Q: How does a binder cover a greasy patch spread across a helix and neighbouring strands while accommodating the charges at its rim? That is the problem posed by the target, a Uma2 family endonuclease from Ferruginibacter sp.

Target sequence: MNPLTEHRKFETVEEYLAFEEKSEVRHEYYLENLIEMSGTSYNHNNLVFYLSAFFRYNLQRLEYKISSEQVKLFIGSENIFFYPDVMVALPEEHQYYSTQPVLIAEVLSESTRKFDMIDKFIQYQKLDTLQYYLLVEPDKYLVILYKKAAEGDWQSNTFTAITDTIDLPKFNISIALKDIYEA

Starting minibinder: MSLEEEVAEEMEDVFEEVYDEIKDDDDDDDDDDDDVLYIELIAEAKLPLYKKFKNSPERLEIFKELFEELLN

Predicted starting complex, target first:
């Protein structure tokens, strides 16, 4: 199932934001294409909700902004707008988008799996502030963590056992796979 | 040999390396399911593959296309 796309050129952040403000549905913007976002499953929604609440509960006192699905990410070097499922970002003046995410999590779906696993993976590694990128499968025990190590190098860990724990040492927190999938 | 064939061969080399690393986990015998092992292989290979091709735009695009086919 492919998302609906439309070729469109925006030259400024303001042009995209003005278009998006008047739209009845949300659109990601990538390589001069608007990509219409669709609804989601209960399983996908529950995972997004749990992760958002987890990060809000554990990180909000540290001055991060936590959002789910409705706050845009702007990647200025590539003129890209995404709507991450879960985003933990440094505070900024603007209310409707972030440019300084520290953690992004995407909960995979049939329509977005390839895009999240390949295109977003590549683009997210270019973000100077990003420390963690989580890919979460809704229908099986599978979480992939991409983490930025010293010198800006990226590393990965794959978690497939319900007893696994995902360590996020830069936040001094851990997430149990059991809590993600049995929330 | 075409560029596509060169990228495919280099990808196979990385997959073989990664497979050797993940198959040595004796404590996870519950992962005998071929589907789980394949998923883990694909997941663990993506980053080293990206690192291998990221500095050649032509090779990176070929990698993206070939890797997308593996996600079906």
């Amino acid at each position: 199932m492919n998302p609906l796309t439309e070729h469109r050129k925006f030259e400024t952040v303001e042009e995209y934001l003005a278009f998006e403000e008047k739209s009845e549905v949300r659109h990601e913007y990538y390589l001069e294409n608007l990509i219409e976002m669709s609804g989601t499953s209960y399983n996908h929604n529950n995972l997004v909700f749990y992760l958002s609440a987890f990060f809000r509960y554990n990180l909000q006192r540290l001055e991060y902004k936590i959002s789910s699905e409705q706050v845009k990410l702007f990647i200025g070097s590539e003129n890209i707008f995404f709507y991450p499922d879960v985003m933990v970002a440094l505070p900024e003046e603007h209310q409707y988008y972030s440019t300084q995410p520290v953690l992004i999590a995407e909960v995979l779906s049939e329509s977005t799996r390839k895009f999240d696993m390949i295109d977003k993976f590549i683009q997210y590694q270019k973000l100077d502030t990003l420390q963690y990128y989580l890919l979460v499968e809704p229908d099986k025990y599978l979480v992939i963590l991409y983490k930025k190590a010293a010198e800006g190098d990226w590393q990965s860990n794959t978690f497939t056992a319900i007893t696994d724990t995902i360590d996020l040492p830069k936040f001094n927190i851990s997430i149990a796979l059991k809590d993600i999938y049995e929330a | 040999m075409s560029l596509e064939e060169e990228v495919a061969e280099e990808m196979e080399d990385v997959f073989e390396e990664v497979y050797d690393e993940i198959k040595d986990d004796d404590d996870d015998d519950d992962d005998d399911d071929d589907d789980v092992l394949y998923i883990e292989l694909i997941a663990e290979a993506k980053l080293p593959l990206y690192k291998k091709f990221k500095n050649s735009p032509e090779r990176l695009e070929i990698f993206k296309e070939l890797f997308e086919e593996l996600l079906n």

A: All structures and binding effects here are computed, and none of these binders has been made or measured.

Q: The starting design is the incumbent, the best so far. Is the binder replacement pair Leu47→Val/Lys64→Glu enhancing, neutral or detrimental?

A: Strongly detrimental, by prediction. Leu47 rests against target Phe121, Trp154 and Gln155, while Lys64 lies on target Ile118 and Ile122 and pairs with Asp119. The variant cannot be placed reliably. Shorter reach and charge repulsion are both plausible causes.

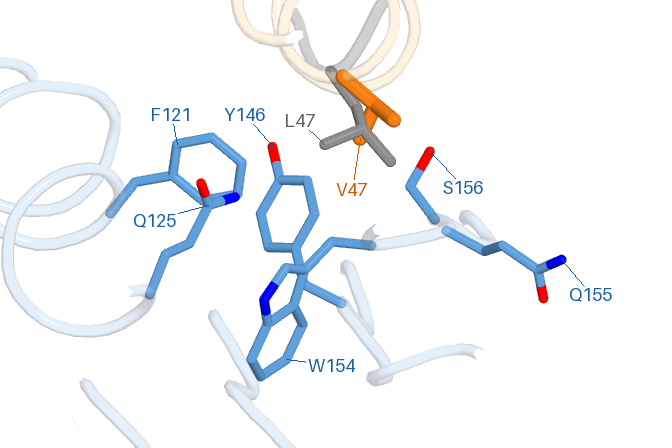
Leu47→Val near target Phe121, Tyr146 and Trp154, with the old side chain gray, the new one orange and target residues blue. In every panel, a dashed line is a polar contact in that particular model; the description keeps to bonds found in a majority of the models.

Q: Rank Leu71→Tyr against the incumbent: which binds more strongly?

A: The incumbent, by a wide predicted margin. Leu71 fits against target Lys114, Met117 and Ile118. With tyrosine, no convincing binding arrangement emerges, perhaps because the ring is too bulky.

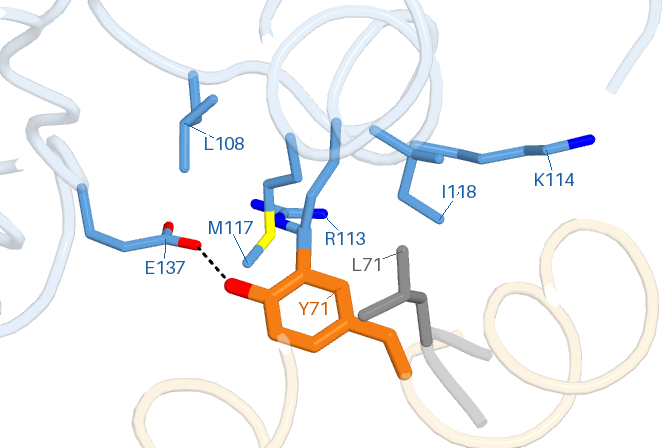
Leu71→Tyr near target Lys114, Met117 and Ile118.

Q: If Lys51→His/Lys64→Tyr were the only difference, would binding stay the same?

A: No, it is predicted to fall sharply, leaving the binder's placement uncertain. The lysines form salt bridges with target Asp153 and Asp119, respectively, and losing either could matter.

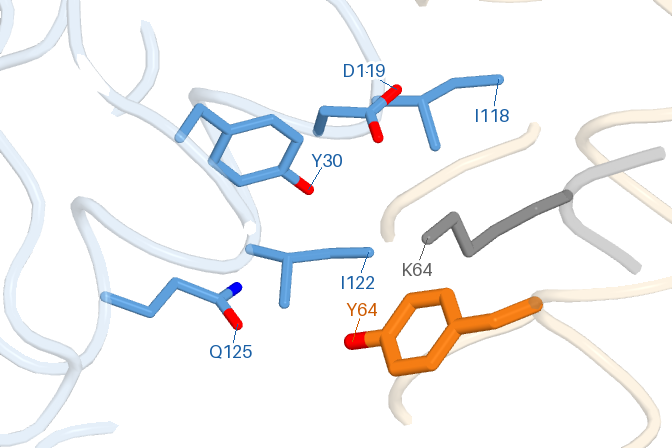
Lys64→Tyr near target Ile118, Asp119 and Ile122.

Q: How would you classify Ala43→Trp/Leu47→Ser?

A: As very detrimental to modelled affinity. Ala43 sits against target Ile144 and Thr158, where tryptophan may not fit, and serine probably gives up Leu47's aromatic contacts. No dependable complex is available to separate these explanations.

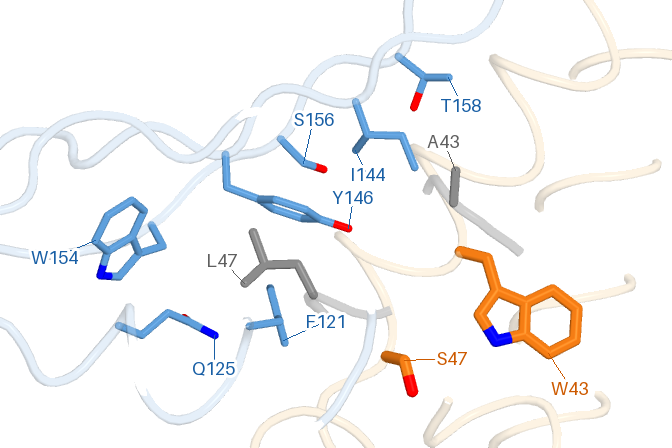
Ala43→Trp/Leu47→Ser laid onto the earlier design's pose, near target Phe121, Ile144 and Trp154.

Q: Which binds more strongly, Phe67→Met or the incumbent?

A: The variant is predicted to be stronger and becomes the incumbent. Both side chains touch target Ile118, but target Tyr146 trades its packing against binder Lys46 for a hydrogen bond to the backbone of binder Ala43. Flexible methionine may let the helices settle differently.

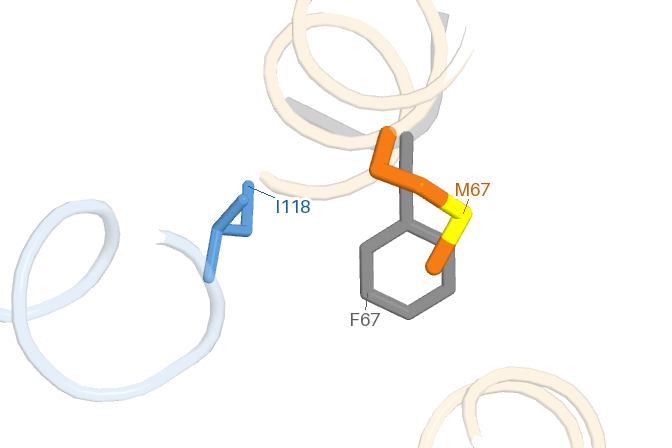
Phe67→Met beside target Ile118.

Q: Would Ile39→Leu alone leave binding unchanged?

A: No, predicted binding rises greatly, and the replacement is kept. Either isomer contacts target Leu142. Nearby, binder Glu40 gains a hydrogen bond to target Thr158, and binder Glu44 gains packing against target Ser156 and Thr158. Moving the side chain's branch point may seat this helix better on the strands.

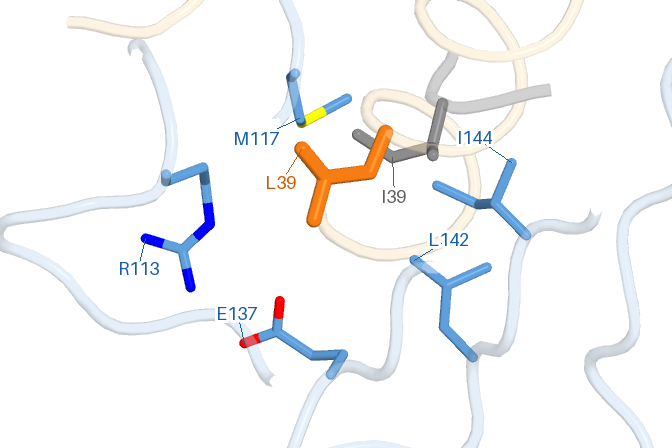
Ile39→Leu near target Met117, Leu142 and Ile144.

Q: Is Val36→Asp/Glu68→Lys enhancing, neutral or detrimental?

A: Severely detrimental in the prediction. Asp36 and Lys68 make salt bridges with target Lys140 and Asp119, respectively, but valine's packing on target Lys140 and Thr160 disappears, as does binder Glu40's hydrogen bond. New charge pairs need not repay lost contacts.

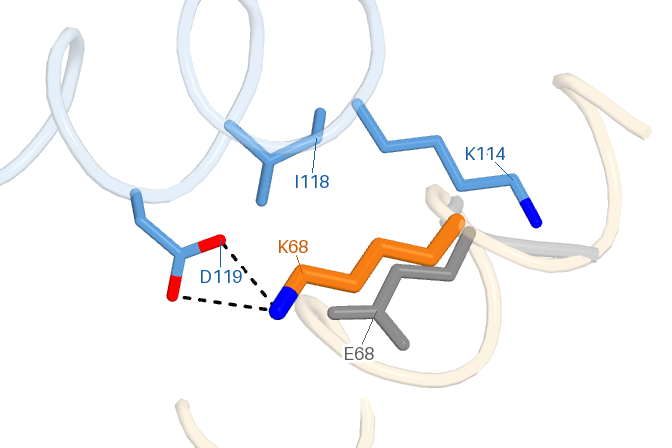
Glu68→Lys near target Lys114, Ile118 and Asp119.

Q: How does Val36→Asp/Lys46→Phe rank against the incumbent?

A: The incumbent is expected to bind more strongly. Asp36 again pairs with target Lys140 and leaves Thr160. Phe46 lies against target Ile118 and Phe121, giving up lysine's hydrogen bond to the backbone of target Met117. This trial alone cannot apportion the loss.

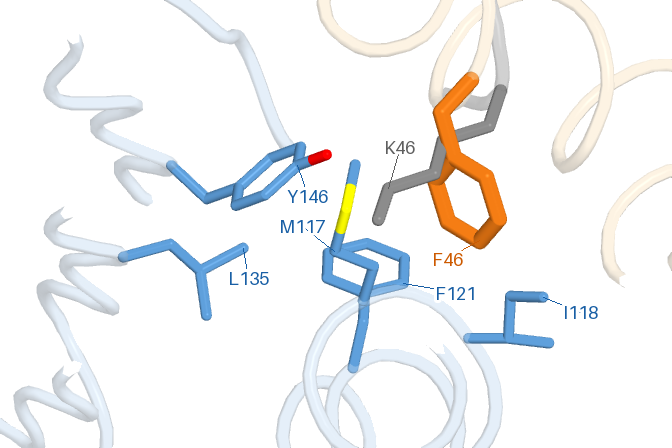
Lys46→Phe near target Met117, Ile118 and Phe121.

Q: With only Asn72→Asp, would binding remain the same?

A: Yes, approximately, as modelled. A hydrogen bond to target Lys114 becomes a salt bridge, which may add little at the chain's end, where water can compete. Asn72 stays.

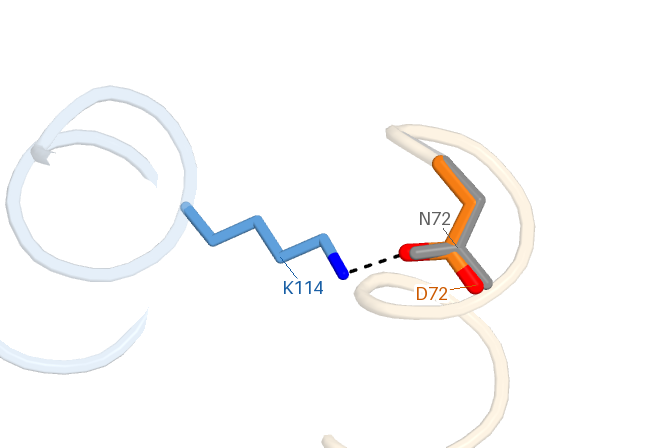
Asn72→Asp beside target Lys114.

Q: What is the effect of Asp33→His/Tyr50→Leu?

A: A large predicted loss. His33, in a binder loop, drops the salt bridge to target Lys140. Leu50 keeps tyrosine's contacts with target Phe121 and Ile122 but misses Gln125. Either replacement could be responsible.

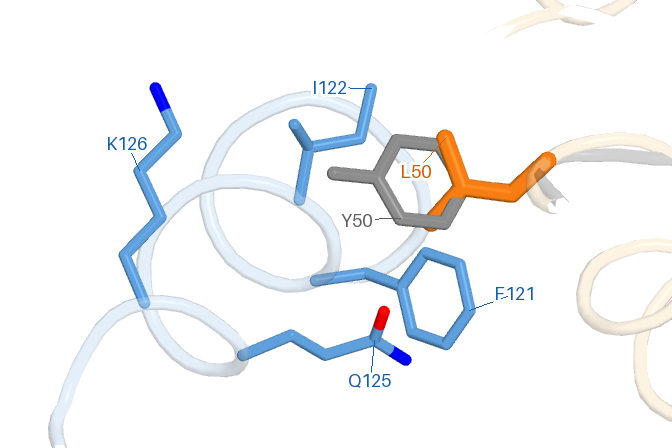
Tyr50→Leu near target Phe121, Ile122 and Gln125.

Q: Which is stronger, Asp33→Glu/Tyr50→Arg or the incumbent?

A: The incumbent has much higher computed affinity. Glu33 retains the charge yet makes no lasting contact with target Lys140. Arg50 hydrogen bonds to target Gln125 but leaves Ile122. Side-chain length and shape may matter at both positions.

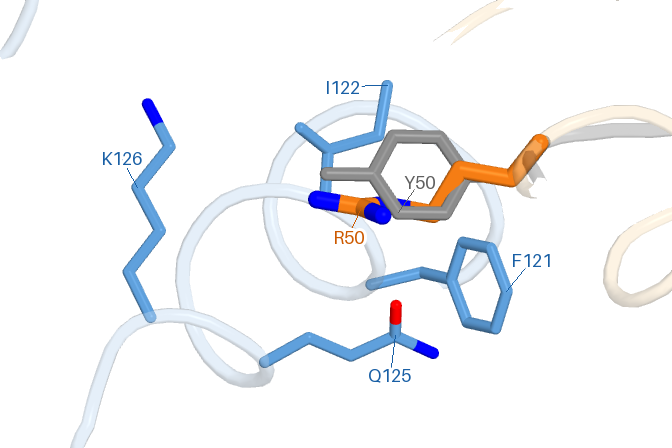
Tyr50→Arg near target Phe121, Ile122 and Gln125.

Q: Would binding hold steady with Val36→Asp by itself?

A: No, it is predicted to drop steeply. A salt bridge to target Lys140 replaces packing on Lys140 and Thr160, and binder Glu40 and Glu44 lose contacts with target Thr158. Lysine has a long hydrocarbon stem, and covering it seems more useful here than pairing with its charge.

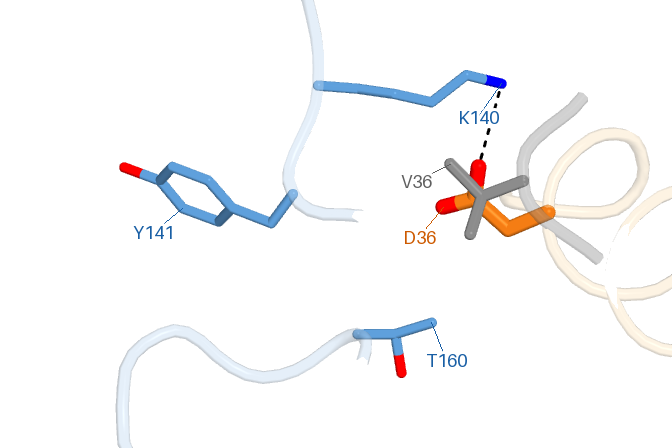
Val36→Asp near target Lys140, Tyr141 and Thr160.

Q: How would you classify Leu39→Met/Lys46→Phe?

A: As enhancing predicted affinity, so both replacements join the incumbent. Met39 keeps target Leu142 and also reaches Arg113 and Met117, while Phe46 covers target Ile118, Phe121 and Ile122. Neither is tried alone, although Val36→Asp does less harm alongside Phe46, which suggests that the ring contributes.

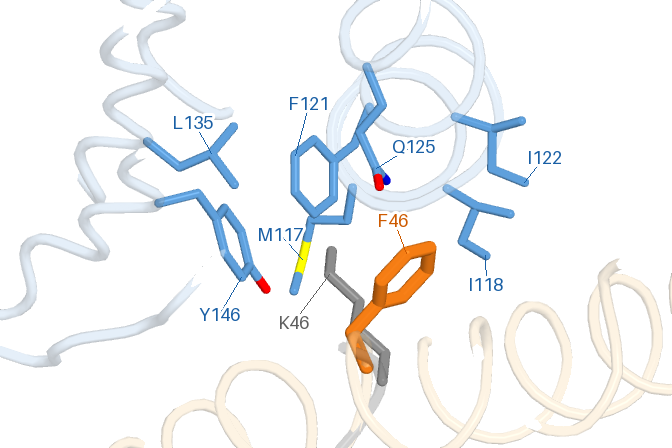
Lys46→Phe near target Ile118, Phe121 and Ile122.

Q: Rank Glu68→Lys against that incumbent.

A: They look equivalent in predicted binding, so Glu68 stays. Lysine keeps the packing on target Lys114 and Ile118 and turns a like-charge encounter with Asp119 into a salt bridge. The contacts do not explain why that brings no gain.

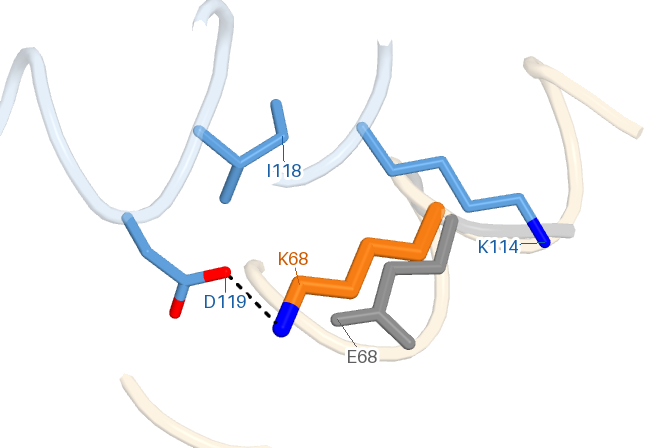
Glu68→Lys beside target Lys114, Ile118 and Asp119.

Q: If Glu68→Leu were the only difference, would binding be preserved?

A: No, modelled binding decreases greatly. Leucine still touches target Lys114 and Ile118, but binder Glu40 loses its hydrogen bond to target Thr158, and binder Glu44 its packing on target Ser156. Since glutamate and lysine both serve, this position between target charges may need a polar tip.

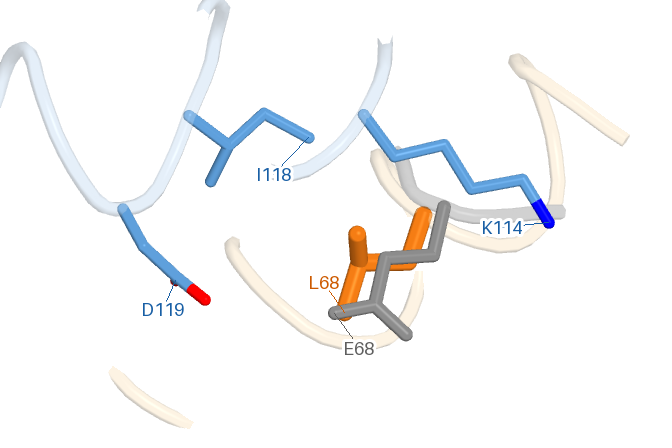
Glu68→Leu near target Lys114, Ile118 and Asp119.

Q: Is Asp29→Asn enhancing, neutral or detrimental?

A: Neutral by prediction, and it is not carried forward. Neither residue at this binder loop position engages the target consistently.

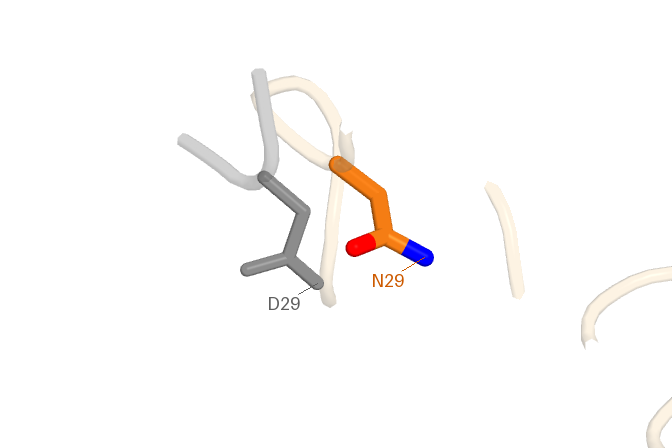
Asp29→Asn, with no target residue close enough to be drawn.

Q: Which binds more strongly, Val36→Asp/Asn72→Asp or the incumbent?

A: The incumbent is predicted to. The new aspartates pair with target Lys140 and Lys114, respectively, but valine's packing goes and binder Asp33 loses its own bridge to Lys140. Asp36 may be displacing an existing partner, and the earlier single replacements also make it the likelier cause.

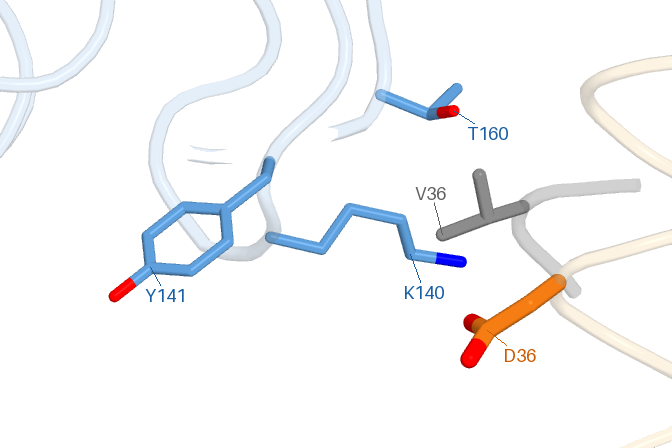
Val36→Asp beside target Lys140, Tyr141 and Thr160.

Q: Which design is best overall?

A: The one carrying Ile39→Met/Lys46→Phe/Phe67→Met relative to the start. It is predicted to bind far better than the starting design, with a confidently modelled interface.

Its sequence: MSLEEEVAEEMEDVFEEVYDEIKDDDDDDDDDDDDVLYMELIAEAFLPLYKKFKNSPERLEIFKELMEELLN

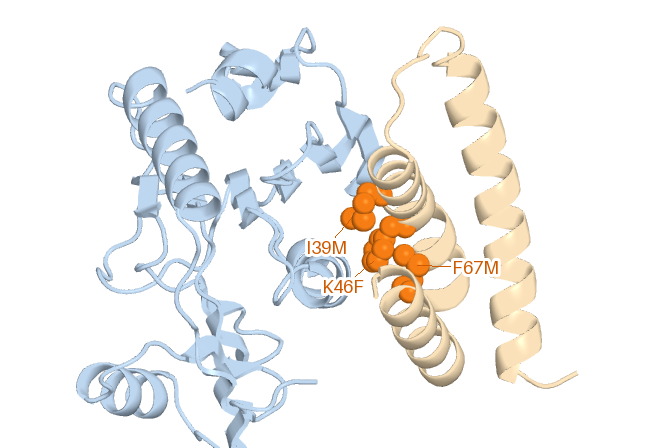
The whole final complex, with the target pale blue, the binder pale orange and side chains that differ from the start as orange spheres.

Q: What does this target want from a binder?

A: The predictions favor a broad nonpolar face built from two helices. On one, binder Val36 covers target Lys140 and Thr160, Met39 spans target Met117 and Leu142, and Phe46 meets target Ile118, Phe121 and Ile122. Small Ala43, aliphatic Leu47 and aromatic Tyr50 complete that surface, though the evidence for them comes from paired replacements. On the other helix, flexible Met67 and aliphatic Leu71 meet target Ile118.

At the rim, the predictions favor polar partners: binder Asp33 for target Lys140, binder Glu40 and Glu44 for target Thr158, binder Lys64 for target Asp119, and a long side chain of either charge at binder position 68. They argue against aspartate at binder position 36, leucine at 68 and tyrosine at 71, and against giving up packing merely to add a salt bridge.